# Designing a minibinder against neuroglobin

The most distinctive residue at this site is the distal histidine, which normally coordinates neuroglobin's heme iron. Here it borders the interface with a 64-residue helical minibinder. All structures and binding outcomes below are computer predictions, not measurements.

Target sequence: MESGMRLSGGQRALIRESWQRVSGSPVQHGLVLFTRLFDLDPDLLPLFQYNCKQFASPQECLSAPEFLDHIRKVMLVIDAAVSHLENLSCLEEYLCNLGKKHQAVGVKVESFSTVGESLLYMLEKCLGAAFSPEVQEAWSKLYNAVVKAMQRGWETLPEGD

Starting binder: SEQEEADAARDAAIELRAFMIILGGFDLDEMERLINGIANPGLKALYQDVLRRLREYDAERAAQ

Predicted complex (target, then binder):
């Protein structure tokens, strides 16, 4: 079975081609992503504060100019990640080895899965019929490999101590 | 070796903190400090490209 972080050249091409269709309208598609994210995990809303003010609702957040700038930045980060897919596909073994030695990770594993589900949801809405099973498999393989690597490291931490 | 394990642990902690920064907002000066500590060249190059793109965006916004 192929390593979770290894994408074929064909799978990398599918990811790059599909992303090109999304990245032309970054705010529109980023709003789809974050709307889904807040629907799945409302506890993420307090992370977004500007000038020491928290938003009262996801709807207030999604319409704020400061958050729209944040969306543009998130989309730039994803664009960079797509430009560096070969480097990302080599990280699973590296991340797994760190789980044995590290206890001080404060990130919830569920947050990683929720981000991935929201990304796939946005890609499906943007691409429609072009979100073929092959495109979906390529994106899912990439994101699942990242999540699995972090989960494996997480699960090797001592419980209750 | 001990050095390889220490470098790997540092890189994972930096990556997880960078991920949390992306979710909660972008403090580019803190991101730069974290990136300077990354040992893995491929991971460092990725985050350096991210930082460059974000700084260019901020500069364009400030000029408006």

That histidine, target His70, starts with a backbone hydrogen bond to binder Ile22. Most other contacts come from the binder's helix 3. Each variant is compared with the parent sequence, meaning the best design so far.

## 1. G25S/A45Y

If I had to sum up the prediction for G25S/A45Y in a word, it'd be neutral. Binder loop residue Gly25 has no steady contact, and Ala45 in helix 3 only grazes target His84, so there may be little to lose. The variant cannot be placed reliably, and the parent sequence stays.

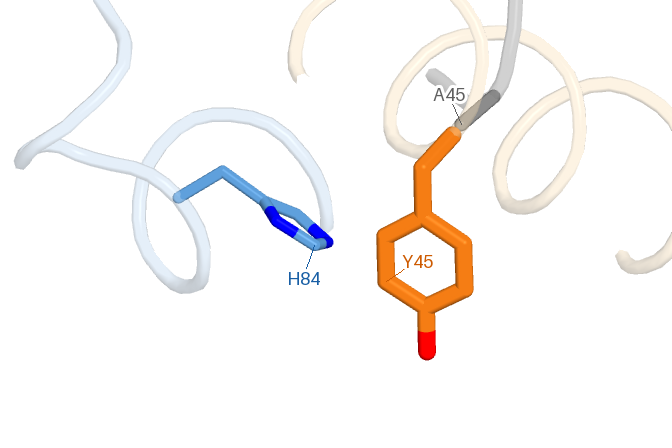
A45Y near target His84, with the old side chain gray, the new one orange and target residues blue. In every panel, a dashed line is a polar contact in that particular model; the text follows the consensus of the predictions, so the two can differ.

## 2. M20Q/G24F

The M20Q/G24F variant's predicted affinity is higher than the parent sequence's. In binder helix 1, position 20 makes no lasting contact before or after, while Phe24 reaches target Leu44, Leu47 and Phe48, which glycine does not. Covering that hydrophobic patch probably explains the gain, though the changes come together and the pose shifts. Both carry forward.

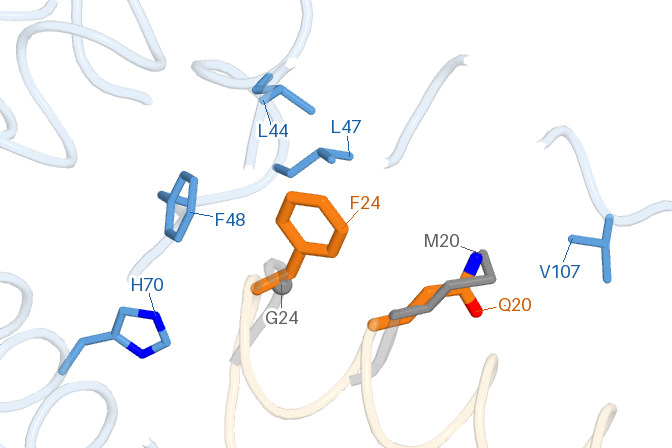
G24F and M20Q with target Leu44, Leu47, Phe48 and His70.

## 3. A45S/D49L/Y57S

As for A45S/D49L/Y57S, the design is predicted to bind far worse. In helix 3 of the parent sequence, Ala45 brushes target His84 and Asp49 hydrogen-bonds to it. Binder Tyr57 hydrogen-bonds to target Asp69 and lies against Arg72, Lys73 and Leu76. No dependable pose emerges, but leucine cannot make aspartate's hydrogen bond, and serine lacks tyrosine's reach.

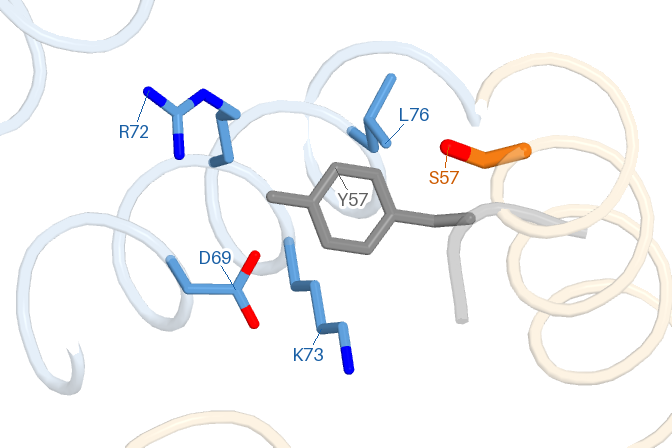
Y57S with target Asp69, Arg72, Lys73 and Leu76.

## 4. F24S/Y57L

In short, the prediction for F24S/Y57L is far worse. The binder gives up two rings, one on the target's Leu44 patch and one beside Asp69. The new arrangement is uncertain, but serine offers little hydrophobic surface and leucine has no hydroxyl, so either loss could matter.

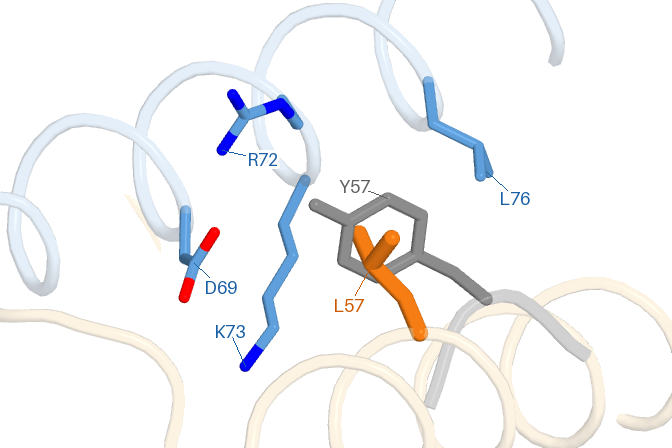
Y57L with target Asp69, Arg72, Lys73 and Leu76.

## 5. D11A/Y57R

With D11A/Y57R, computed affinity falls far below the parent sequence's. Alanine removes the helix 1 carboxylate that hydrogen-bonds to target Tyr94. Binder Arg57 would bring positive charge near target Arg72 and Lys73, though without a trustworthy pose, repulsion is only a guess.

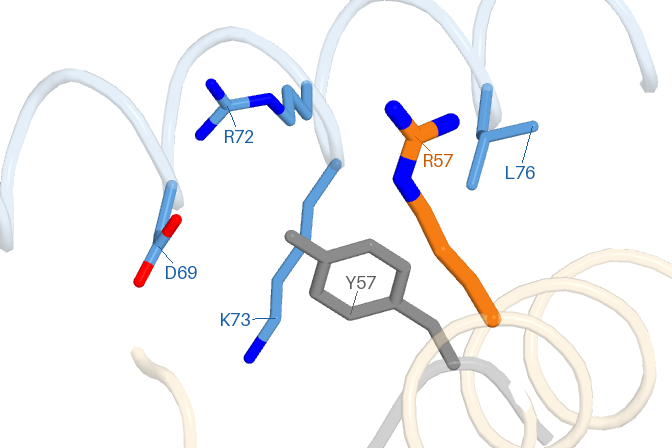
Y57R with target Asp69, Arg72, Lys73 and Leu76.

## 6. A8E/L16Y/L46F

A8E/L16Y/L46F leaves modelled binding about where it was. In helix 1, binder Leu16 touches only target Phe112, while Tyr16 adds Met150, Gly153, Trp154 and Leu157. In helix 3, Phe46 trades target Leu88 for Ala81.

Meanwhile, binder Glu8 loses alanine's packing against target Tyr94 and Leu98, the pose shifts, and binder Glu5 loses its salt bridge to target Lys101. Gains and losses may cancel, and nothing is kept.

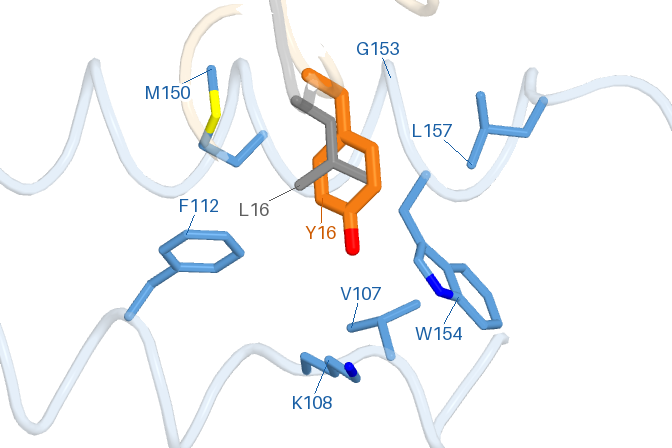
L16Y with target Phe112, Met150, Gly153, Trp154 and Leu157.

## 7. A12M/F19Y/L46P

My one-word summary of the A12M/F19Y/L46P prediction is worse. In the parent sequence, Ala12 meets target Leu98, Phe19 meets Phe112 and Val115, and Leu46 meets Ala80, His84 and Leu88. Proline may disrupt helix 3, and the larger helix 1 residues may fit poorly, but there is no reliable structure to check.

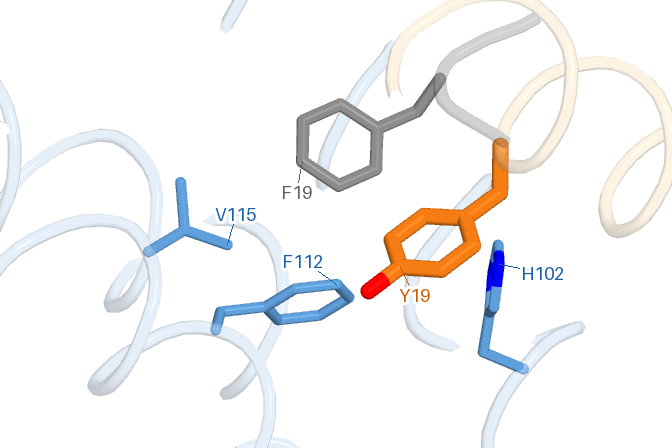
F19Y with target His102, Phe112 and Val115.

## 8. A8L/D11M/E15Y

The A8L/D11M/E15Y variant's expected affinity is lower than the parent sequence's. These helix 1 positions face target Leu91, Tyr94, Leu95 and Leu98. Nonpolar side chains look reasonable there, but all three are bulkier, and binder Asp11's carboxylate is gone. The placement is too uncertain to identify a cause.

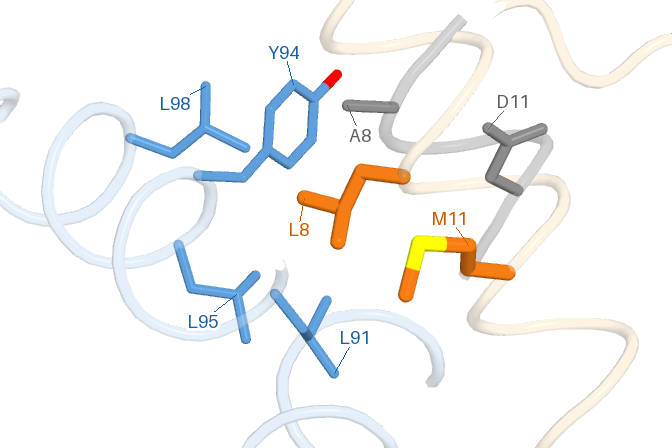
A8L and D11M with target Leu91, Tyr94, Leu95 and Leu98.

## 9. A9E/L46F

As for A9E/L46F, the design is predicted to bind about as well as before. Binder Glu9, like the alanine it replaces, only skims the target. Binder Phe46 keeps leucine's contacts and adds target Ala81, so the ring seems to fit without a clear benefit. The parent sequence stays.

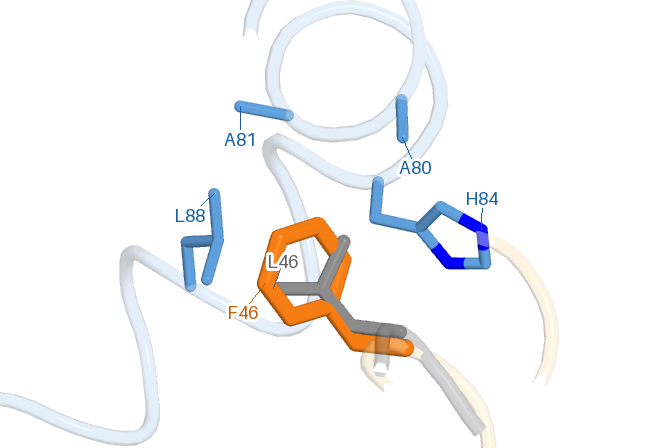
L46F with target Ala80, Ala81, His84 and Leu88.

## 10. E15M/L16Y/N40Q

Summed up briefly, E15M/L16Y/N40Q is predicted to be far better. Binder Glu15 hardly reaches target Leu91 and Leu95, whereas Met15 settles against Leu91 and Ala149. Binder Tyr16 keeps target Phe112 and adds Met150, Trp154 and Leu157. Binder loop residue Gln40 rests on target Tyr94 as asparagine did, and binder Asp7 and Ala8 gain backbone hydrogen bonds to that tyrosine.

Replacing a charge beside leucines with a flexible nonpolar chain plausibly helps. L16Y also appears in neutral variant 6, so it does not guarantee a gain. All three changes carry forward.

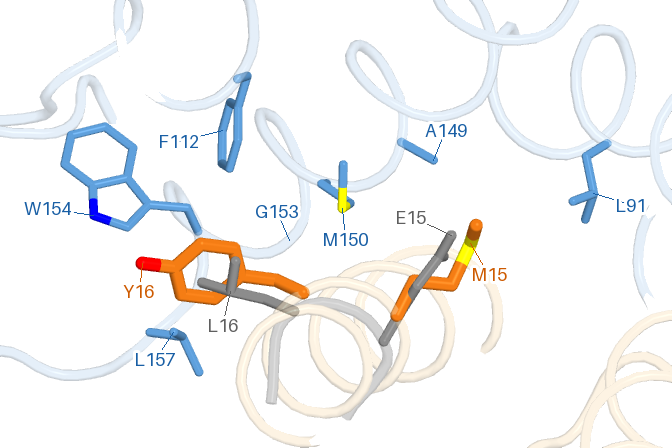
L16Y and E15M with target Leu91, Phe112, Ala149, Met150, Trp154 and Leu157.

## 11. A8E/Q40N

Modelled affinity for A8E/Q40N is lower than for the new parent sequence. Both binder positions still touch target Tyr94, but the backbone hydrogen bonds to it from positions 7 and 8 disappear. Glutamate may be too large for that close approach, a cost possibly masked in variant 6, although Q40N could also contribute.

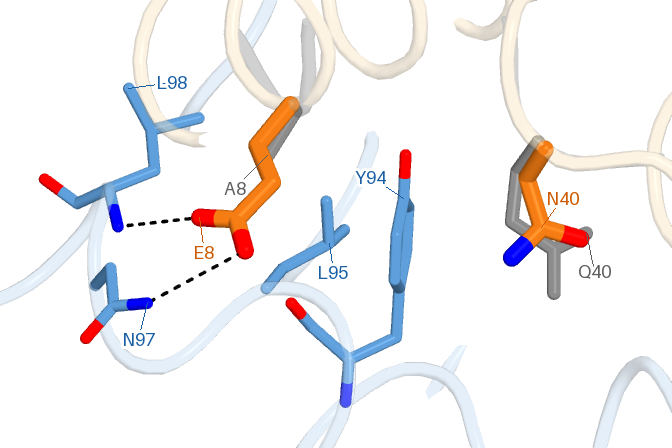
A8E and Q40N with target Tyr94, Leu95, Asn97 and Leu98.

## 12. D7W/R17Y/D49Y

With D7W/R17Y/D49Y, predicted binding ends up far worse. In the parent sequence, Asp7 has its backbone bond to target Tyr94, Arg17 leans on Leu157, and Asp49 hydrogen-bonds to His84. Three charged residues become bulky aromatics, and no convincing pose shows which matters.

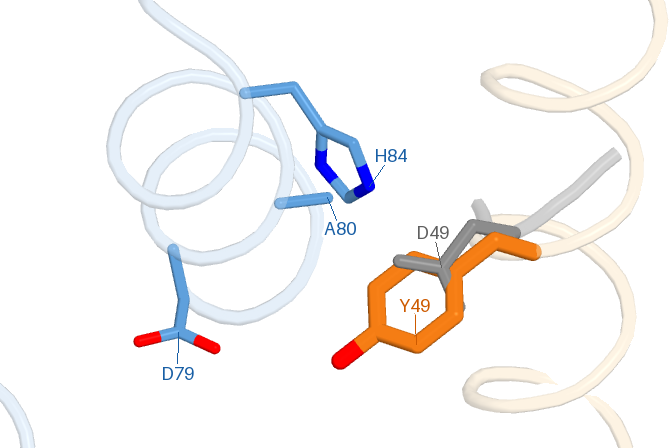
D49Y with target Asp79, Ala80 and His84.

## 13. M15H/Y57Q

The short verdict on M15H/Y57Q is far worse predicted binding. Binder His15 trades target Leu91 for Met150. Binder Gln57 retains only target Leu76, losing the Asp69 hydrogen bond and the packing along Arg72 and Lys73. Every Tyr57 replacement accompanies a large drop, which suggests its ring and hydroxyl matter, though it is never changed alone.

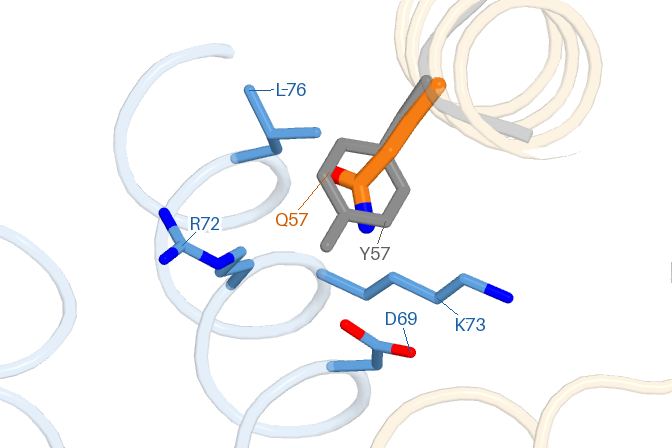
Y57Q with target Asp69, Arg72, Lys73 and Leu76.

## 14. A39L/R61Y

The A39L/R61Y variant's computed affinity is far lower than the parent sequence's. Binder loop position 39 loses only a glancing contact with target Tyr94. In helix 3, Arg61's salt bridge to target Asp69 gives way to a tyrosine that merely brushes Asp69 and Arg72. The lost charge pair is the likelier cause.

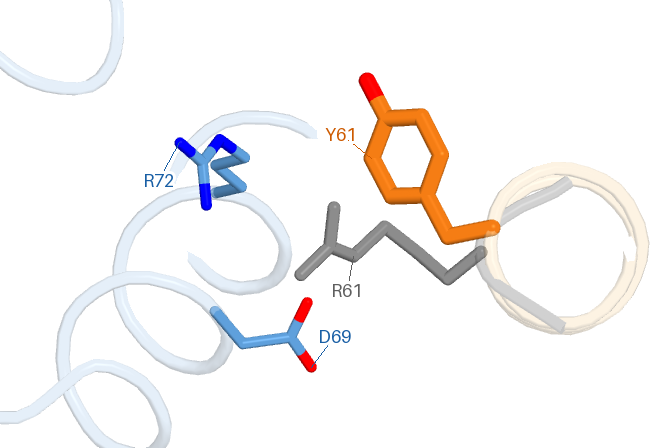
R61Y with target Asp69 and Arg72.

## 15. F19L/F26E

As for F19L/F26E, the design is expected to bind worse. Binder Phe19 sits against target Phe112 and Met150, while Leu19 scarcely reaches Met150. Binder loop residue Phe26 covers target His70, Lys73, Val74 and Val77, while Glu26 holds no steady contact. Both rings appear to supply nonpolar surface that their replacements cannot.

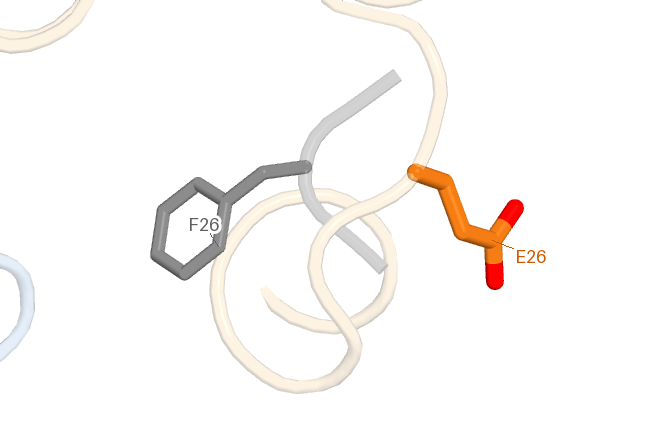
F26E, with the old binder laid onto the new pose and no target residue close enough to draw.

## 16. E4Y/F19I/L46E

Put briefly, the E4Y/F19I/L46E prediction is far worse. Binder Tyr4 gains a contact with target Tyr94, but Ile19 loses Phe112. Binder Glu46 leaves target Ala80 and Leu88 and hydrogen-bonds to Asn87, which loses its backbone bond with binder Gly42. The new contacts probably cannot repay the lost hydrophobic packing.

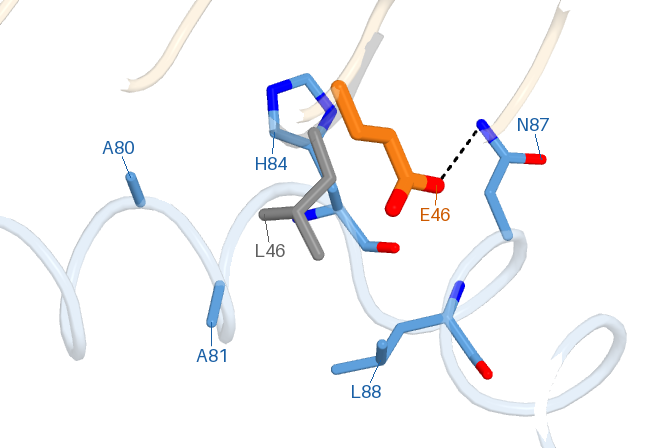
L46E with target Ala80, His84, Asn87 and Leu88.

## 17. G42L/L46F

The G42L/L46F variant's predicted affinity is higher than the parent sequence's. In helix 3, Leu42 packs against target Asn87 in place of glycine's backbone hydrogen bond, and Phe46 again adds Ala81. Elsewhere, binder Leu23 gains target Val115, and Met15 moves from Leu91 to Met150.

Earlier variants containing L46F are neutral, which hints at a role for Leu42, also a better helix former than glycine, but nothing isolates it. Both changes are kept.

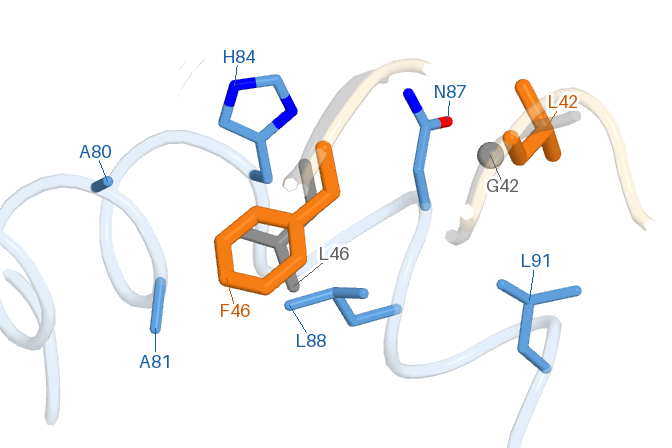
L46F and G42L with target Ala80, Ala81, His84, Asn87 and Leu88.

## What this target wants

Variant 17 is the best overall, with a confidently modelled interface and far better predicted binding than the start. It carries E15M/L16Y/M20Q/G24F/N40Q/G42L/L46F.

Final binder: SEQEEADAARDAAIMYRAFQIILFGFDLDEMERLINGIAQPLLKAFYQDVLRRLREYDAERAAQ

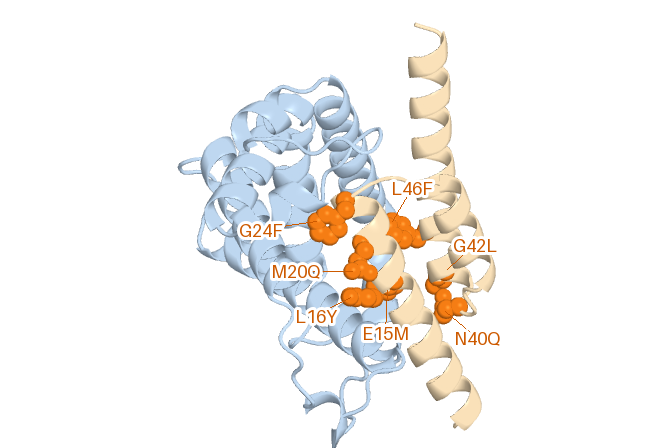
The final complex, with the target pale blue, the binder pale orange and side chains that differ from the start as orange spheres.

The predictions favor broad hydrophobic coverage from binder helix 1 and the following loop. That means a flexible nonpolar residue at 15 near target Ala149, aromatics at 16 and 19 around Phe112 and Met150, and phenylalanines at 24 for the Leu44 patch and 26 for Val74 and Val77. Beside target Tyr94, they favor a small residue at binder position 8 and a hydrogen-bonding aspartate at 11.

On helix 3, they favor leucine at 42 and leucine or phenylalanine at 46, together with polar anchors: binder Asp49 for target His84, and binder Tyr57 and Arg61 for target Asp69.

Since every variant combines changes, these preferences are inferences. With that caveat, the predictions argue against replacing those anchors, shrinking the rings at 19 and 24, putting negative charge at 26 or 46, or inserting proline into helix 3.